Scientist: A tryptophan sits among leucines and a phenylalanine on the strands of our target site, in an alpha/beta hydrolase from Xanthocytophaga.

The target is: MKTKTLLQAIVLFLIVTKLYSQDLTGQWNGSLQIQGKPLRIVFHVTKINNEYKTTLDSPDQNAAGLLVTTTSFHYPNVKFEITDLGMVYEGSMSSEGITGKWLQSGTAFFLSLVKNTDILQKAIK

The starting minibinder is: NIFLVAIVPLKEKKDNAGDDEKEEVKELVEETYGNARRFYERYGDEEEYREVISILDEIEEELSQ

Folding the sequences together gives this model.
């Protein structure tokens, strides 16, 4: 195998593994259905000092930057806890996003989350 | 008001609670009072806080009939 061809294969492999790497960091968007009304939910996940740091926005309720108390990720399992809201989100990640449930006050609401690809697209261009 | 997500399930559970379920709903209401107090102390929206408390007071009153 020629050195140039091997380098191209390594670069393609690194690109593919980055695309298939299931990483929790990023902006995750979803919508709760509460009594037939949609409520937008946005989780912002970063990793600082090898530790996940997450905030929650609920823009339809003018709430932003709410601290997520606990962020756990053990692929495919995702967990967000917000003790100040008595809320736990538990979901399962796949290549299409996260599917799961928003658990609050003894009731569960289905909530699917999709990573915001606009940020990634801007970074590529 | 972000606590509206918490309050909708409580109203539903209150409306559907039998006698053996009312204590569970009361515990959820008490937990929600505490969460609301800590939340609004941190983020400071007095009008939203009073709205939440007013609704929780109504739920608690109906549970005590």
């Amino acid at each position: 195998m020629k050195t140039k061809t091997l380098l191209q294969a390594i670069v393609l492999f690194l690109i593919v593994t980055k695309l298939y790497s299931q990483d929790l960091t990023g902006q995750w968007n979803g919508s709760l259905q509460i009594q037939g009304k949609p409520l937008r939910i946005v989780f912002h996940v970063t990793k600082i000092n090898n530790e996940y740091k997450t905030t929650l926005d609920s823009p339809d309720q003018n709430a932003a930057g709410l601290l997520v108390t606990t962020t756990s990720f053990h692929y495919p399992n995702v967990k967000f806890e917000i003790t100040d809201l008595g809320m736990v989100y538990e979901g399962s990640m796949s290549s299409e996003g996260i599917t799961g449930k928003w658990l609050q006050s003894g009731t569960a609401f289905f909530l699917s989350l999709v990573k915001n690809t606009d940020i990634l697209q801007k970074a590529i261009k | 008001n972000i606590f509206l997500v918490a309050i909708v399930p409580l109203k539903e559970k209150k409306d559907n609670a039998g006698d053996d379920e009312k204590e569970e709903v009361k515990e959820l209401v008490e937990e929600t009072y505490g969460n609301a107090r800590r939340f609004y102390e941190r983020y400071g929206d007095e009008e939203e806080y009073r709205e939440v408390i007013s609704i929780l007071d109504e739920i608690e009153e109906e549970l005590s009939q």

Colleague: That is target Trp102. The binder's first helix lies against it and reaches the target's Ser105 loop, while the second covers target Leu66, Asp84 and Leu85. All structures and outcomes here are computed predictions, untested by experiment.

Scientist: What does the first trial do, with V8S+F39Y across those helices?

Colleague: Predicted binding is about unchanged, so the start remains the current lead. Serine largely loses valine's contacts with target Ile34 and Gln35. Tyrosine keeps target Leu85 but gives up Leu66 and Asp84.

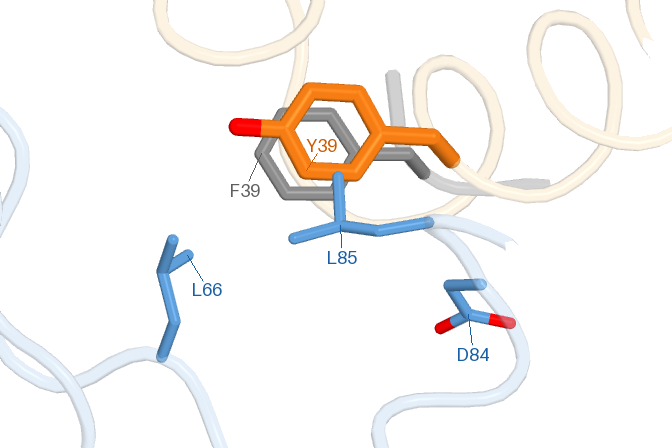
F39Y is shown with the old side chain gray, the new orange, and target Leu66, Asp84 and Leu85 blue. Throughout, dashed lines are the polar contacts of just the one model drawn; the discussion ignores those that don't recur across predictions.

Scientist: And P9T, within the first helix?

Colleague: It is predicted to strengthen binding greatly and becomes the current lead. Proline touches target Ser105, Thr107 and Phe109; threonine keeps only Ser105, but binder Leu4 now meets target Leu39 and Gln61. Removing a proline may let the helix settle better.

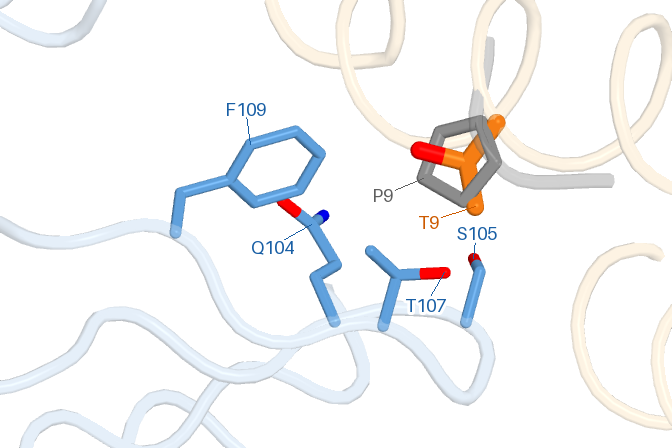
P9T is shown near target Ser105, Thr107 and Phe109.

Scientist: What about L4K+L28E, one in each helix?

Colleague: That should weaken binding sharply, by the predictions. Binder Leu4 rests on target Leu39 and Gln61, and binder Leu28 on target Ser105 and Gly106. Their charged replacements hardly reach these partners, suggesting that lost nonpolar packing matters.

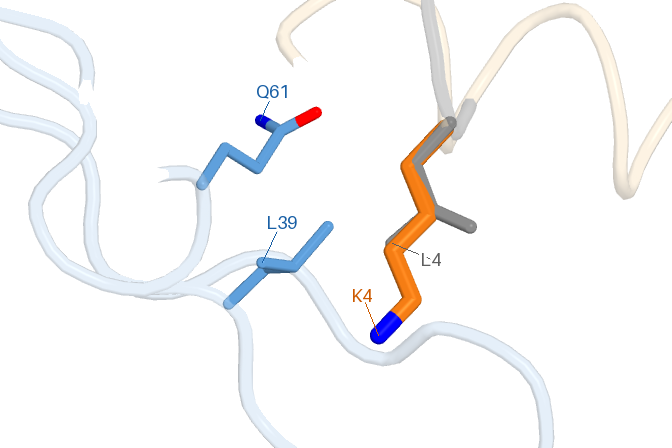
L4K appears beside target Leu39 and Gln61.

Scientist: F3M+F39L, in the opening loop and second helix?

Colleague: The pair is predicted to weaken binding. Methionine only grazes target Leu85, where the ring used to rest, and the new leucine misses target Leu66. Either loss could be responsible.

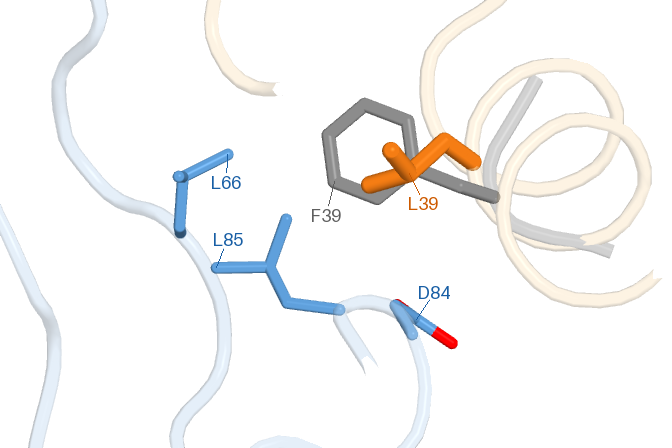
F39L faces target Leu66, Asp84 and Leu85.

Scientist: How does V5P+A6R fare, early in the first helix?

Colleague: Binding is predicted to weaken greatly. Arginine adds hydrogen bonds to target Leu85, Gly86 and Ser105, but proline loses valine's contacts with target Gln104 and Phe109, and binder Leu4 comes away. Proline may distort this turn.

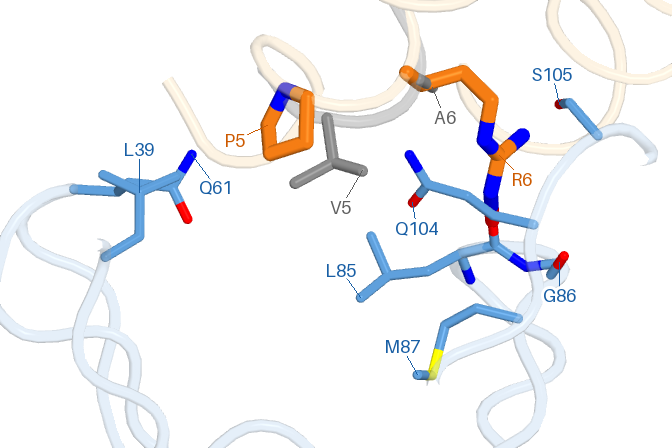
V5P+A6R is drawn with target Gln61, Leu85, Gly86, Gln104 and Ser105.

Scientist: And V5L+R42E, spanning both helices?

Colleague: It is predicted to weaken binding severely. Leucine gains target Leu39 and Trp102 while losing Gln104. Glutamate replaces a salt bridge to target Asp84 with a like charge, so repulsion is plausible, though neither change is isolated.

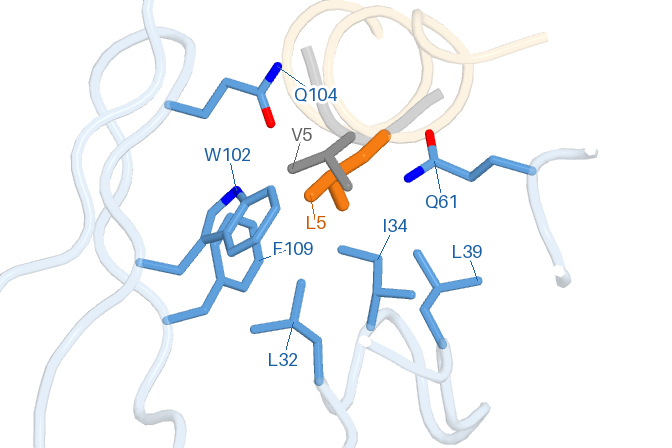
V5L sits among target Ile34, Leu39, Trp102, Gln104 and Phe109.

Scientist: What of the uncharged pair L4Q+L28V?

Colleague: It is expected to weaken binding. Glutamine leaves target Leu39 and scarcely meets Gln61, while the shorter valine keeps target Ser105 but loses Gly106. Reduced packing is again a likely cause.

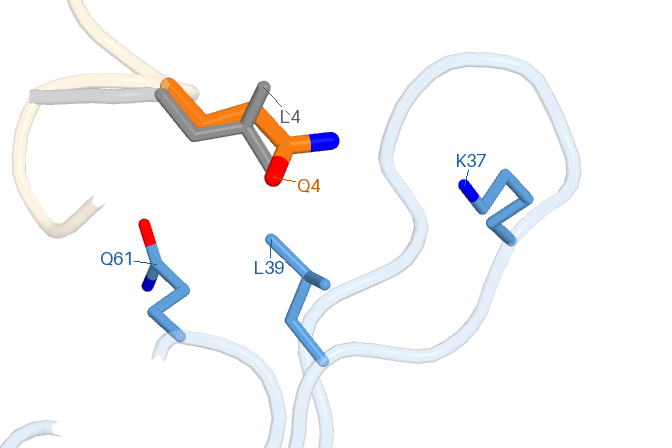
L4Q appears with target Lys37, Leu39 and Gln61.

Scientist: L4P+V8N, both in the first helix?

Colleague: Predicted binding holds level, and the pair is not kept. Proline retains leucine's contacts with target Leu39 and Gln61, and asparagine retains valine's with target Ile34 and Gln35. A helix's very start often accommodates proline.

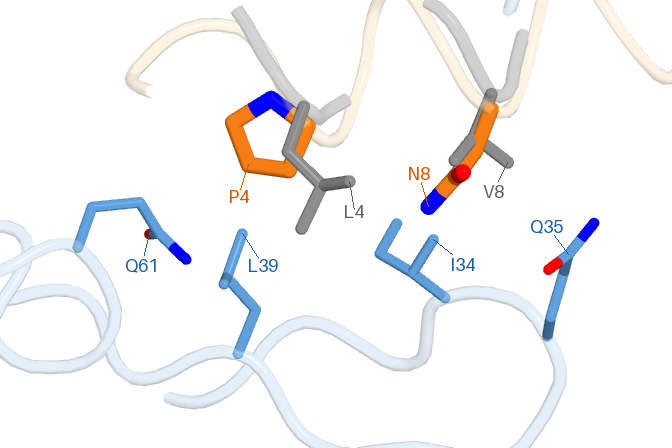
L4P+V8N is shown against target Ile34, Gln35, Leu39 and Gln61.

Scientist: What happens with Y43W, late in the second helix?

Colleague: This change is predicted to weaken binding. Both rings lie on target Leu66, but tryptophan loses the hydrogen bond to the backbone of target Leu67, which suggests tyrosine's hydroxyl is useful.

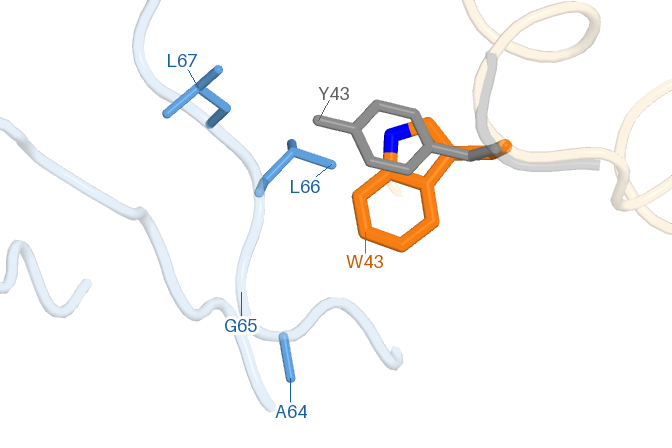
Y43W is drawn beside target Leu66 and Leu67.

Scientist: And the first-helix neighbours V8D+T9I?

Colleague: Together they are predicted to weaken binding greatly. Isoleucine adds target Gln104, Thr107 and Phe109, yet aspartate leaves target Ile34, and binder Leu4, Val5 and Leu10 each lose packing. Local gains may come at the expense of the helix's overall fit.

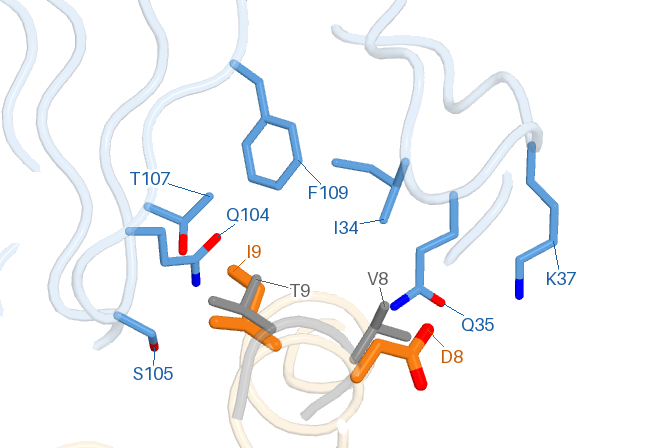
V8D+T9I appears with target Ile34, Gln35, Gln104, Ser105, Thr107 and Phe109.

Scientist: V8N by itself?

Colleague: Modelled binding barely moves, so valine stays. Asparagine keeps target Gln35 and loses Ile34, a contact that seems dispensable from this position.

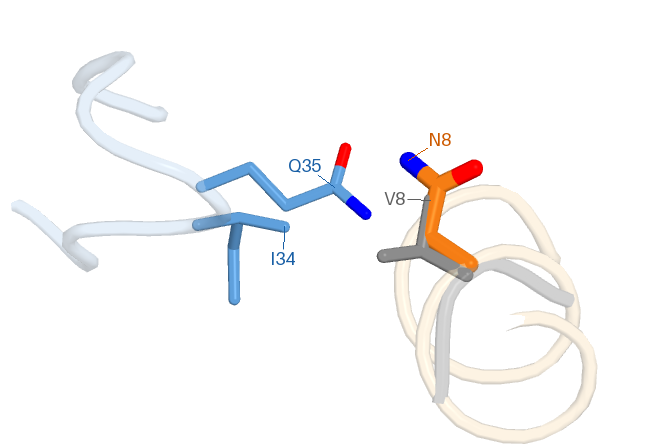
V8N is shown beside target Ile34 and Gln35.

Scientist: What about L4Y+T32D, one per helix?

Colleague: The pair is predicted to strengthen binding and joins P9T in the current lead. Tyrosine keeps target Leu39 and Gln61, and its larger ring reaches Ile34. Aspartate hydrogen-bonds to target Ser105, which threonine only brushes. Either or both could help.

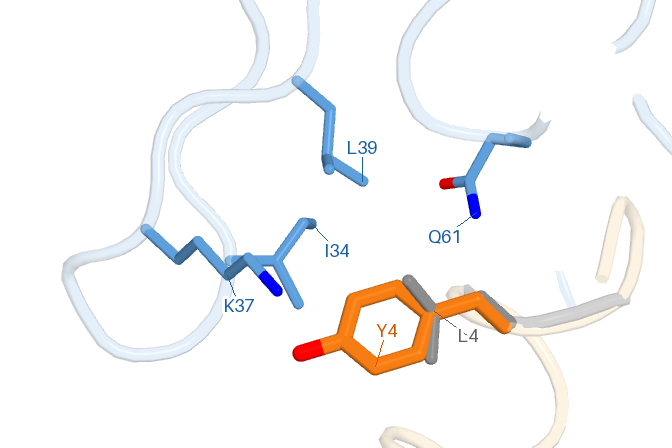
L4Y lies among target Ile34, Leu39 and Gln61.

Scientist: And L10S, in the first helix?

Colleague: It is predicted to weaken binding sharply. Leucine rests against target Ser105, whereas serine hardly reaches it. Nonpolar cover for that loop seems important.

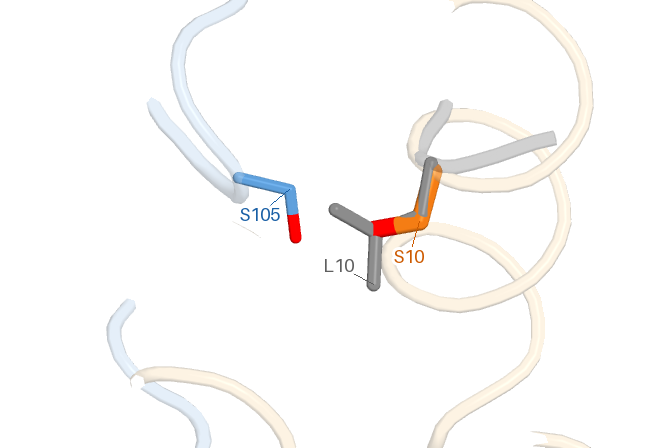
L10S is drawn with target Ser105.

Scientist: How does L10Q+Y43W do?

Colleague: Binding is expected to weaken greatly. The old residues touch target Ser105, Leu66 and Leu67, but the variant cannot be placed reliably, so there are no new contacts to explain it.

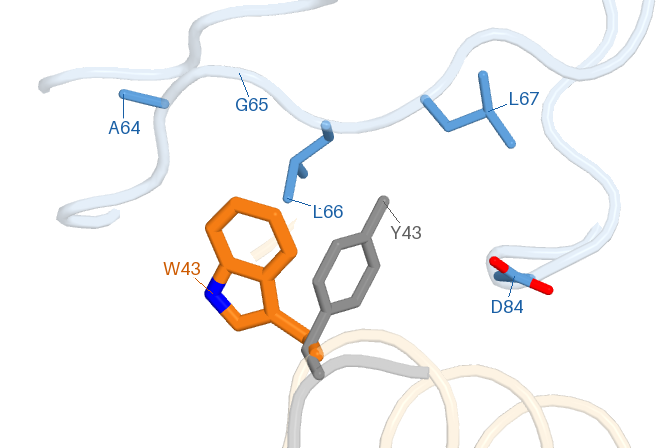
Y43W is overlaid on the earlier design's pose, near target Leu66, Leu67 and Asp84.

Scientist: F39L alone, in the second helix?

Colleague: The prediction is that it weakens binding severely. Phenylalanine spans target Leu66, Asp84 and Leu85; leucine here keeps only Asp84. Since tyrosine is tolerated in the first trial, this patch appears to prefer an aromatic ring.

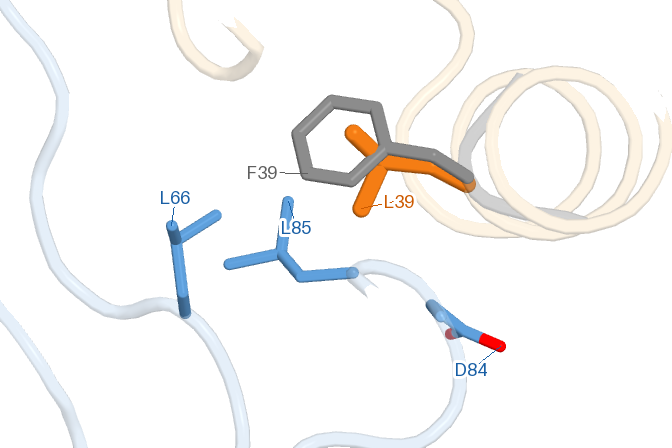
F39L appears opposite target Leu66, Asp84 and Leu85.

Scientist: What about a ring in the first helix, L10Y?

Colleague: That is predicted to weaken binding greatly. Leucine covers target Ser105, but with tyrosine the binder's placement is too uncertain to interpret. The position may need both leucine's shape and its nonpolar character.

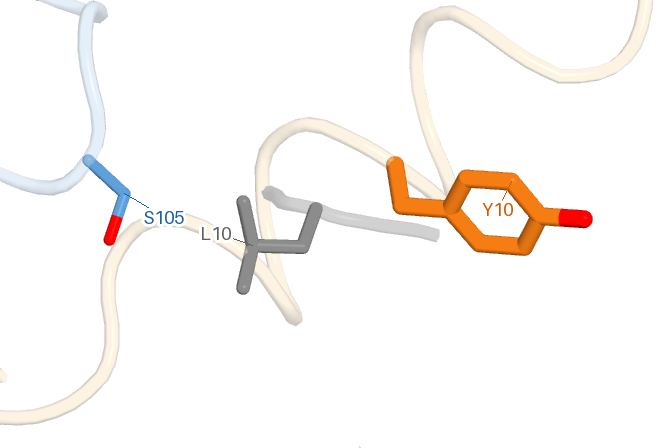
L10Y is superimposed on the earlier design's pose beside target Ser105.

Scientist: N1S+D57E, at the binder's tip and in its third helix?

Colleague: Predicted binding stays much the same, and neither is kept. Serine preserves the backbone hydrogen bond to target Gln61, and neither acid at binder position 57 makes lasting target contact.

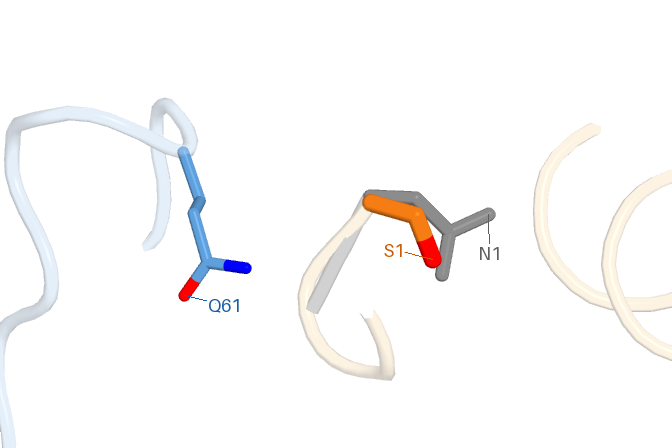
N1S is shown next to target Gln61.

Scientist: And V5A+R38W, in the first and second helices?

Colleague: They are predicted to weaken binding sharply. Alanine loses target Gln104, while tryptophan trades arginine's hydrogen bond to the target Thr83 backbone for one to Asp84. The whole binder shifts, making the effects hard to separate.

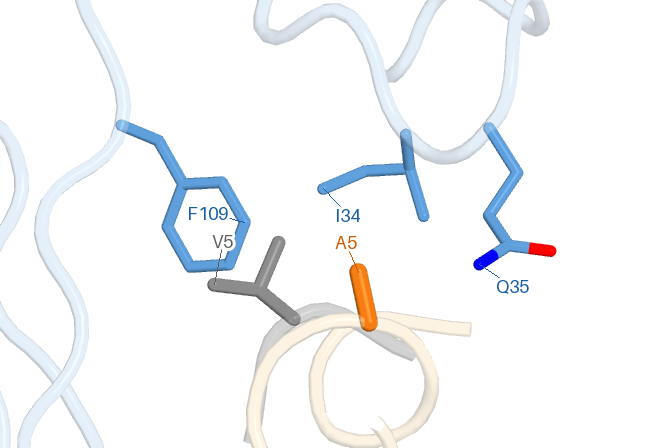
V5A appears near target Ile34, Gln35 and Phe109, with the old binder laid onto the new pose.

Scientist: E46Y, in the third helix?

Colleague: Computed binding is essentially unaltered, so glutamate stays. Neither side chain touches the target consistently.

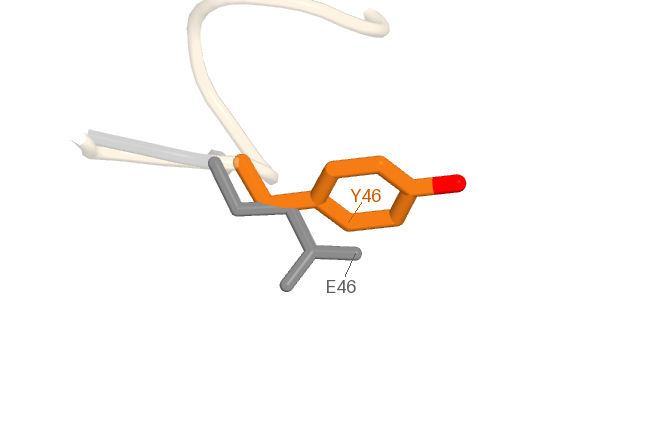
E46Y is shown with no target residue close enough to draw.

Scientist: Which design comes out best overall?

Colleague: The one carrying L4Y+P9T+T32D. It is predicted to bind far more strongly than the start, with a confidently modelled interface.

Its sequence is: NIFYVAIVTLKEKKDNAGDDEKEEVKELVEEDYGNARRFYERYGDEEEYREVISILDEIEEELSQ

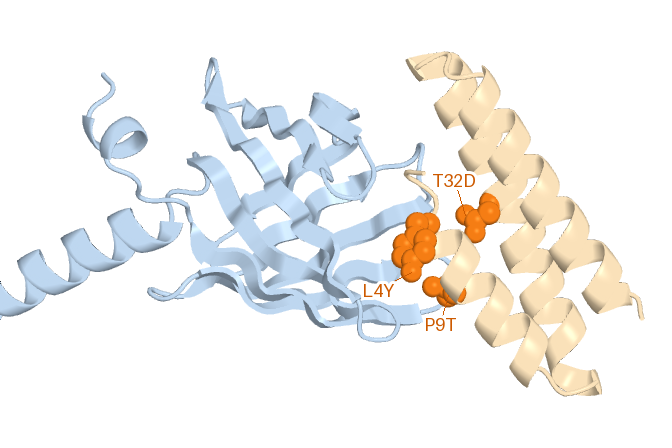
The whole complex shows the target pale blue, the binder pale orange, and the L4Y+P9T+T32D side chains as orange spheres.

Scientist: So what does this target want from a binder?

Colleague: The predictions favor nonpolar packing from binder Tyr4 and Val5 around target Ile34, Leu39 and Phe109. At the target's Ser105 loop, they favor threonine over proline at binder position 9 and leucine at 10. Binder Leu28 and the hydrogen-bonding Asp32 also fit there, though their evidence, like that for positions 4 and 5, comes from paired changes.

Further along, they favor an aromatic ring at binder position 39 against target Leu85, binder Arg42 pairing with target Asp84, and binder Tyr43 bonding to the target Leu67 backbone. Binder positions 1, 46 and 57 appear tolerant, and 8 accepts small neutral residues. The predictions discourage replacing binder Leu10, removing the ring at 39 or putting tryptophan at 43. Less certainly, they discourage charges at 4, 8 and 28, replacing Val5, and placing an acid at 42 opposite target Asp84.